Side-chain swaps in a minibinder for a phage connector protein

The target is the phage gp6-like head-tail connector protein.

Target sequence: MGAITEDNLKELLDRVQTRIKPYNVVATEDNLKELITTIADRICLRVGDSVLSDLLYSIAVDATVKMVRRINYEGINSESVDTISTSFVSDVLSEYDDEFRSYIYMNSKDDSKGKRMIRFL

Starting binder sequence: SNHMSVAEAERYAEAVENSTDVEGSYVRVDQLMLSAHAAAKDPDVDPEEIVELMRFAARGDRALTRLASAQ

Modelled complex:
Amino acid sequence: MGAITEDNLKELLDRVQTRIKPYNVVATEDNLKELITTIADRICLRVGDSVLSDLLYSIAVDATVKMVRRINYEGINSESVDTISTSFVSDVLSEYDDEFRSYIYMNSKDDSKGKRMIRFL
Amino acid sequence: SNHMSVAEAERYAEAVENSTDVEGSYVRVDQLMLSAHAAAKDPDVDPEEIVELMRFAARGDRALTRLASAQ
Repeated sequence: MGAITEDNLKELLDRVQTRIKPYNVVATEDNLKELITTIADRICLRVGDSVLSDLLYSIAVDATVKMVRRINYEGINSESVDTISTSFVSDVLSEYDDEFRSYIYMNSKDDSKGKRMIRFL
Repeated sequence: SNHMSVAEAERYAEAVENSTDVEGSYVRVDQLMLSAHAAAKDPDVDPEEIVELMRFAARGDRALTRLASAQ
């Protein structure tokens, strides 16, 4: 089971395509879908969710746009994309560490008066 | 910190929802995202406020997608 459904992937794709229109980006729909799926999976891993929260959709879109822009700006070809490791995705997502922390904190408030789980940074 | 109040973020999201200006709406959504990000970095801003700013950014982003596809 993935972090997003096919319907939610279509929505995220529409949002990414809207955001990249002002840029001169060359990316296929299939490449965008794969990147979005990877980013959604990584966000879920980062926040401890099994399914991407609607609240985090905008971060997923923003991170995807940043990744696509960096890939195109640096001239990275498809072979280089295959070698772009989890560290490349993690570097982009680290820009949102504070948002993820706030999200995790707010999720834990409903379950208990104490901490649910310590998220290692 | 350099971030919008929750009330201001709500007005920005509403402006996108009511707008026919695609280019201006890109700018407003970008400002919503930057504001939420700035608030998240500020240790004096409560997590509840940060999440509320994130909600309005998400709302604005959703509205931008609808606007861009309407023509």

Every structure and binding outcome here comes from computation, not from experiment.

Round 1 swaps Glu48Leu into helix 3 of the starting binder, which serves as the template until a variant outranks it. The swap has a neutral influence on predicted binding. Glu48 rests against the target's Met106 and forms a salt bridge with its Lys109. Leucine gives up the charge pair, keeps Met106 and adds the target's Tyr105. Either the new contact offsets the loss or the salt bridge is worth little. The template keeps Glu48.

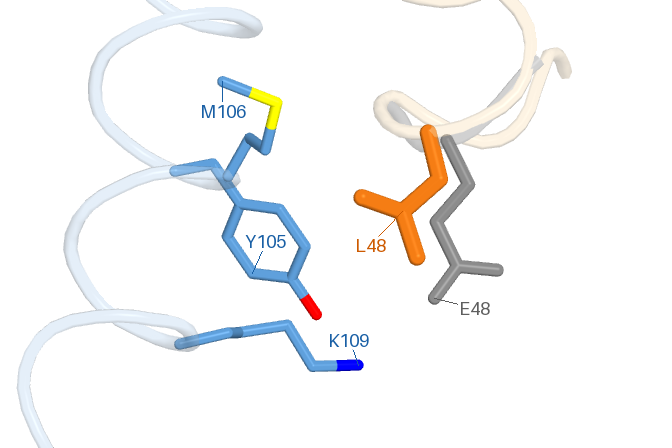
Glu48Leu beside target Tyr105, Met106 and Lys109, with the old side chain in gray, the new one in orange and target residues in blue. In every panel, a dashed line is a polar contact in that particular model; the discussion ignores those that don't recur across predictions.

Round 2 is His37Tyr, in helix 2, and modelled binding is preserved. His37 makes a hydrogen bond to the target's Glu99, whereas the longer tyrosine only grazes that residue and Glu95. Losing the bond carries no evident cost, perhaps because water can satisfy these polar groups about as well. His37 stays.

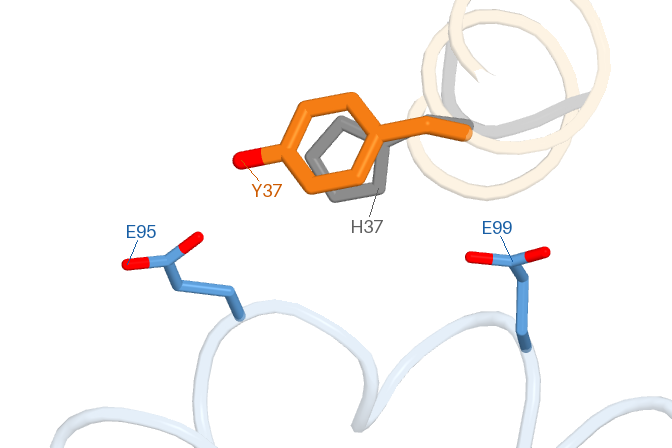
His37Tyr with target Glu95 and Glu99.

In round 3, predicted binding by the Leu64Phe variant resembles that of the template. Both side chains lie against the target's Thr18 from helix 3, but contacts shift elsewhere. The binder's Tyr26 loses its hydrogen bond to the Thr18 backbone and its packing with target Thr18 and Pro22, while binder His37 settles against target Glu99 and binder Asp61 against target Ser58. The gains and losses may cancel, and the swap is set aside.

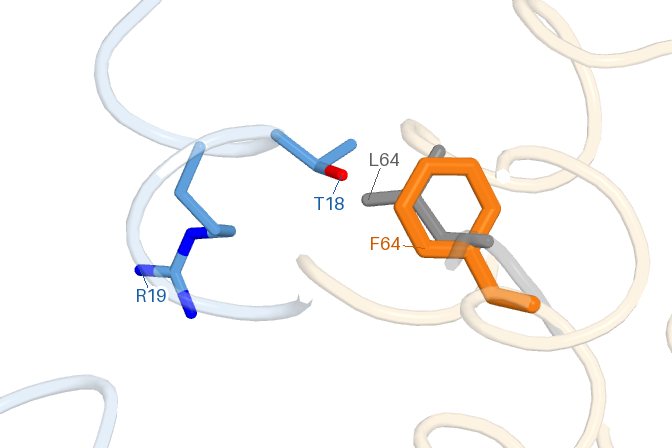
Leu64Phe with target Thr18 and Arg19.

Round 4, Met54Asp against the template: predicted binding is worse. Met54, in helix 3, lies along the target's Glu99. The variant cannot be placed reliably on the target, so its contacts are unknown. A plausible reading is that aspartate removes a long nonpolar surface and brings a negative charge near a glutamate. Met54 stays.

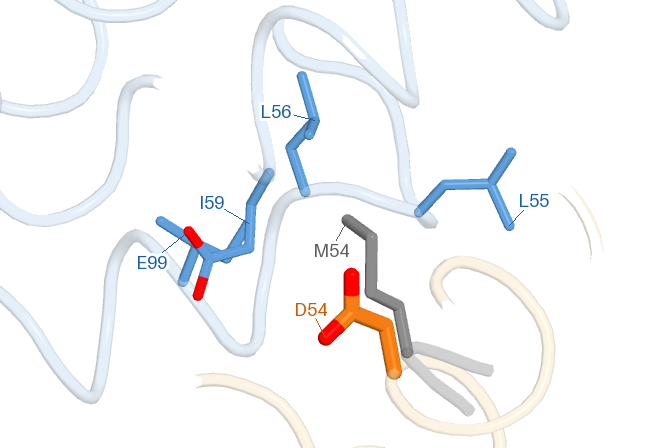
Met54Asp with target Leu55, Leu56, Ile59 and Glu99.

Round 5 brings Glu48Phe, which is expected to leave the binder about as potent at binding as the template. The aromatic ring keeps the contact with target Met106 and cannot pair with target Lys109. No new contact replaces the salt bridge here, which suggests that the bridge contributes little. The template is unchanged.

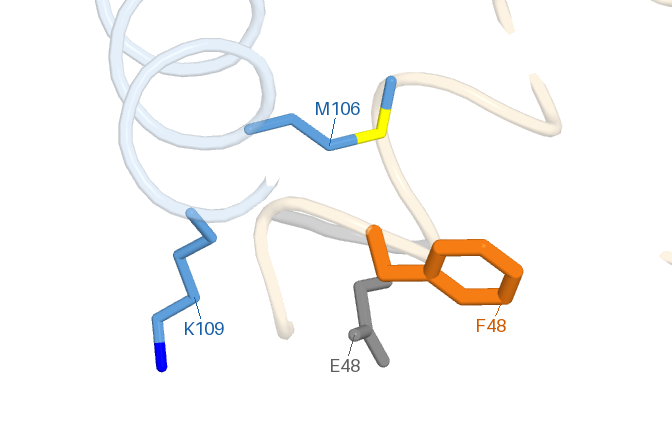
Glu48Phe with target Met106 and Lys109.

Round 6 evaluates Glu48Val, and the computed call on binding is neutral. Even the short, branched valine reaches the target's Met106. The salt bridge to target Lys109 disappears, as does a distant contact between binder Ala68 and target Thr18, with no apparent penalty. The swap is not carried forward.

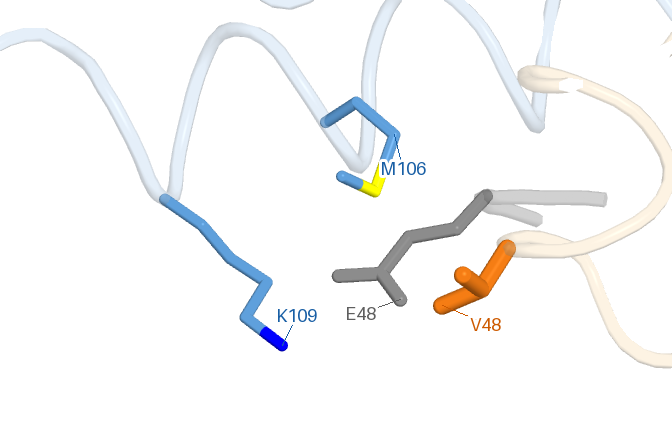
Glu48Val with target Met106 and Lys109.

In round 7, Asp21Ser, within a loop of the binder, neither favors nor disfavors predicted binding. Neither aspartate nor serine holds a lasting contact with the target, so removing this negative charge probably goes unfelt at the interface. Asp21 stays.

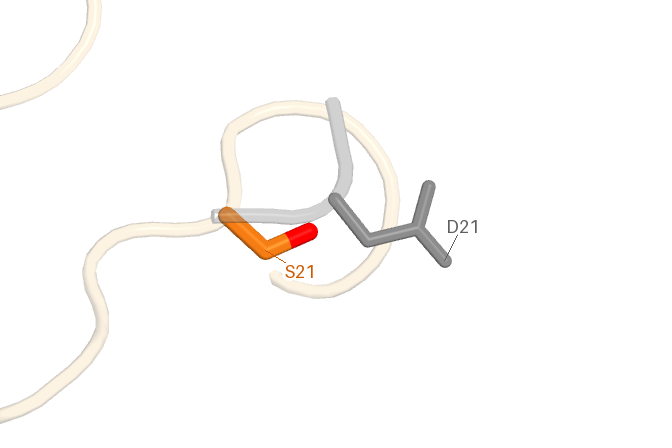
Asp21Ser, with no target residue near enough to be drawn.

Round 8 is Glu48Ile, under which modelled binding is maintained. Isoleucine behaves like valine: it meets target Met106 and gives up target Lys109, and binder Ala68 again leaves target Thr18. Every side chain tried at position 48 touches Met106, so the position seems to accept a range of shapes, charged or not. The template retains glutamate.

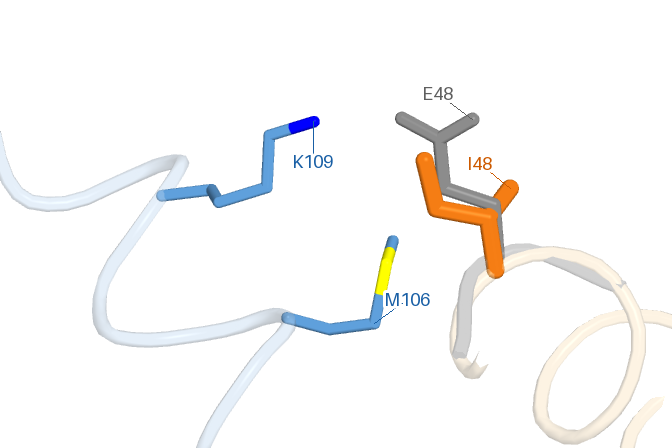
Glu48Ile with target Met106 and Lys109.

In round 9, predicted binding by the Pro47Leu variant trails far behind that of the template. Pro47 sits early in helix 3, nestled against the target's Ser102, Tyr105 and Met106. No dependable bound arrangement emerges with leucine. Proline is compact and rigid, and it suits the first turn of a helix, so leucine may crowd the target surface, loosen the start of the helix, or both. Pro47 stays.

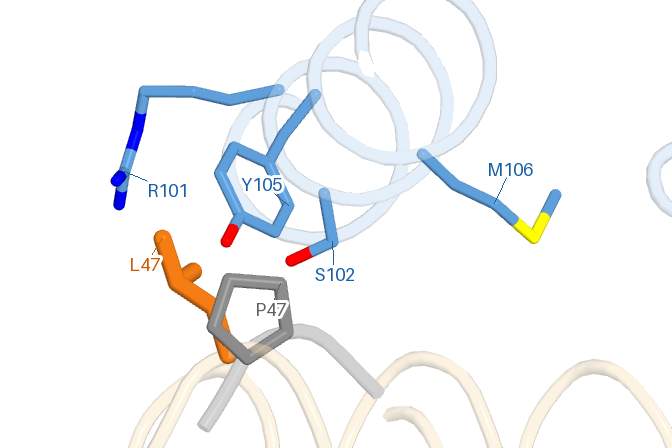
Pro47Leu with target Arg101, Ser102, Tyr105 and Met106.

Round 10, Ala68Tyr against the template: predicted binding is equivalent. Ala68, near the end of helix 3, touches the target's Thr18, and tyrosine extends that contact to its Lys21. Meanwhile the binder's Tyr26 picks up target Arg19 but loses its hydrogen bond to the Thr18 backbone. The added surface appears to bring no net benefit, and the swap is dropped.

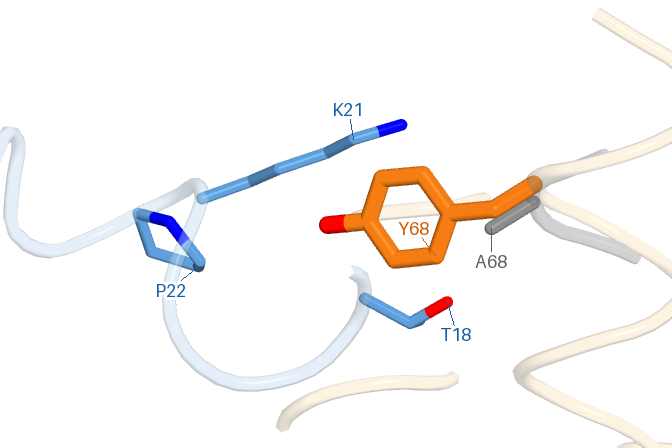
Ala68Tyr with target Thr18, Lys21 and Pro22.

Round 11 brings Ala40Tyr, which is expected to make the binder far less potent at binding than the template. The methyl group of Ala40, in helix 2, fits against the target's Asp98 and Glu99. The variant's position on the target is too uncertain to read contacts from. The likely explanation is steric, with the two helices approaching too closely to admit an aromatic ring. Ala40 stays.

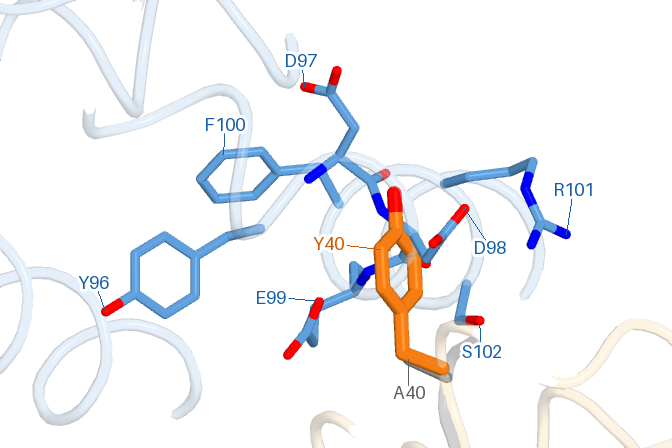
Ala40Tyr laid onto the template's pose, with target residues including Asp98, Glu99 and Ser102.

Round 12 evaluates Ala68Met, and the predicted effect on binding is neutral. Like tyrosine, methionine keeps alanine's contact with target Thr18 and reaches target Lys21, this time without disturbing the binder's Tyr26. Since neither larger residue helps, position 68 probably lies at a roomy rim where extra contact counts for little. The template keeps alanine.

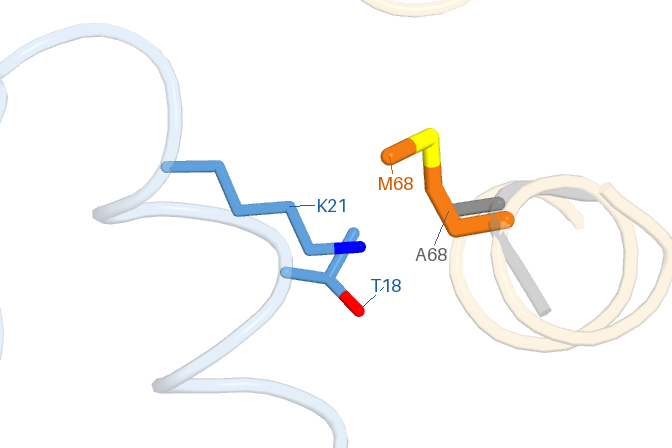
Ala68Met with target Thr18 and Lys21.

In round 13, Asp61Tyr, within helix 3, is predicted to disfavor binding. Asp61 only skims the target's Arg15, Arg19, Ser58 and Val61, and the tyrosine variant yields no trustworthy complex. The swap removes a negative charge near the arginines and adds a bulky ring, and either change could account for the decline. It is not kept.

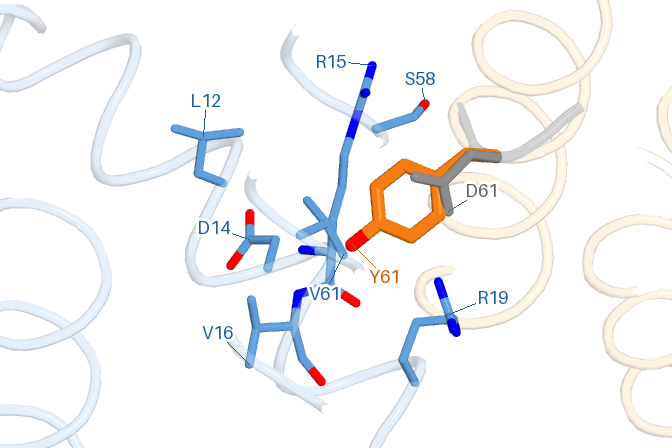
Asp61Tyr laid onto the template's pose, with target residues including Arg15, Arg19, Ser58 and Val61.

Round 14 is Val51Ile, in helix 3, and computed binding is preserved. Valine contacts the target's Ser102 and Met106. Isoleucine, larger by one carbon, keeps Ser102 but exchanges Met106 for the target's Leu55 and Tyr103. This looks like an even trade of nonpolar contacts, and Val51 stays.

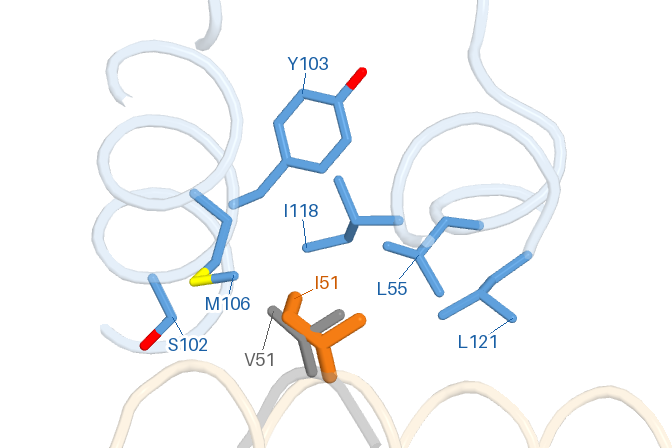
Val51Ile with target residues including Leu55, Ser102, Tyr103 and Met106.

In round 15, predicted binding by the Ile50Val variant far surpasses that of the template. Both residues meet the target's Ser102 from helix 3, and the added contact lies elsewhere, where binder His37 now leans against target Glu99. Trimming a carbon may let the binder seat more closely, but the contacts alone do not explain so large a gain. The Ile50Val variant becomes the template.

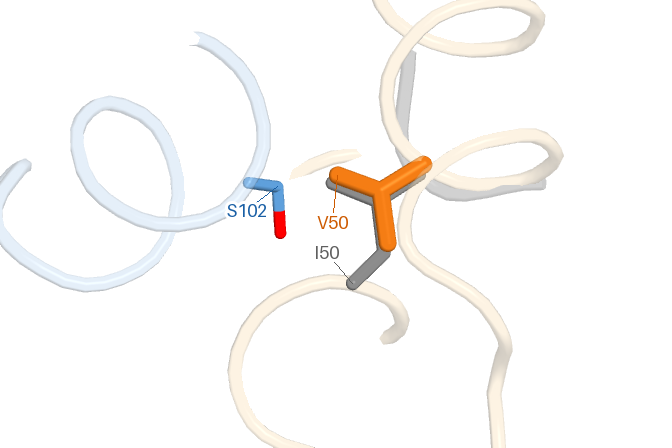
Ile50Val with target Ser102.

Round 16, Asp61Glu against the new template: predicted binding is better. With Val50 in place, Asp61 already touches the target's Arg15 and forms a salt bridge with it. Glutamate bridges to both Arg15 and Arg19, makes a hydrogen bond to target Ser58 and rests against target Val61. Elsewhere, binder Val51 gains contact with target Leu55, and binder Leu64 with target Thr18. The extra methylene seems to carry the charge farther into this basic patch. Read alongside Asp61Tyr, the result points to a need for reach combined with negative charge, since size alone does not help. Glu61 joins Val50 in the template.

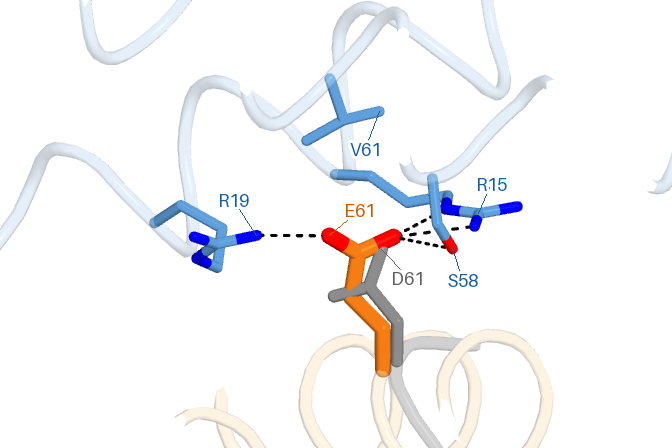
Asp61Glu with target Arg15, Arg19, Ser58 and Val61.

Round 17 brings Ala58Asn, which is expected to render the binder far more potent at binding than the template. Ala58, in helix 3, scarcely reaches the target's Arg15 and Ser58. Asparagine forms hydrogen bonds with both, bonds to the target backbone at Leu55 and Ser58, and fits snugly against Ser58. Its amide can both donate and accept hydrogen bonds, which probably lets it satisfy polar groups that a methyl cannot. The binder's Glu61 also gains packing against target Arg15. The swap is kept.

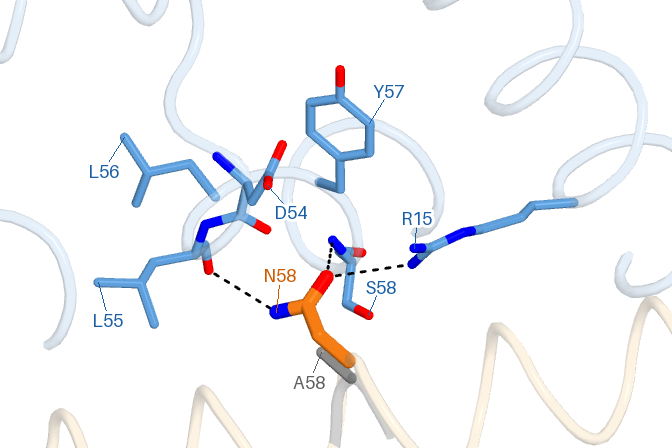
Ala58Asn with target residues including Arg15, Leu55 and Ser58.

The best design in the series carries Ile50Val, Asp61Glu and Ala58Asn. It ranks far above the starting binder in predicted binding, and its interface is modelled with confidence.

Final binder sequence: SNHMSVAEAERYAEAVENSTDVEGSYVRVDQLMLSAHAAAKDPDVDPEEVVELMRFANRGERALTRLASAQ

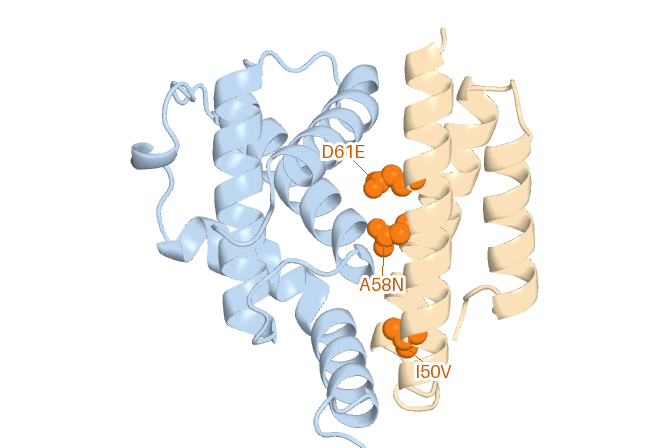
The whole final complex, with the target in pale blue, the binder in pale orange and the side chains from Ile50Val, Ala58Asn and Asp61Glu as orange spheres.

Against this target, the predictions favor a binder whose helix 3 matches the polar patch formed by target Arg15, Arg19 and Ser58. Binder position 58 does best with asparagine, whose amide bonds to both side chains and backbone. Position 61 does best with glutamate, an acid long enough to reach both arginines. Nearby, binder Tyr26, Leu64 and Thr65 cover the target helix around Arg15 and Thr18, and binder Met33 meets target Ser58 and Asp62, though of these binder positions only 64 is tested.

Along the target helix running from Asp98 to Met106, the predictions favor compact binder side chains: alanine at 40, proline at 47 and valine at 50. Beside them, methionine suits position 54, and either valine or isoleucine serves at 51. The swaps tried at 21, 37, 48, 64 and 68 leave predicted binding about where it is, even when they add contact. The choices to avoid are tyrosine at 40 or 61, leucine in place of Pro47, aspartate at 54 beside the target's Glu99, and the extra bulk of isoleucine at 50.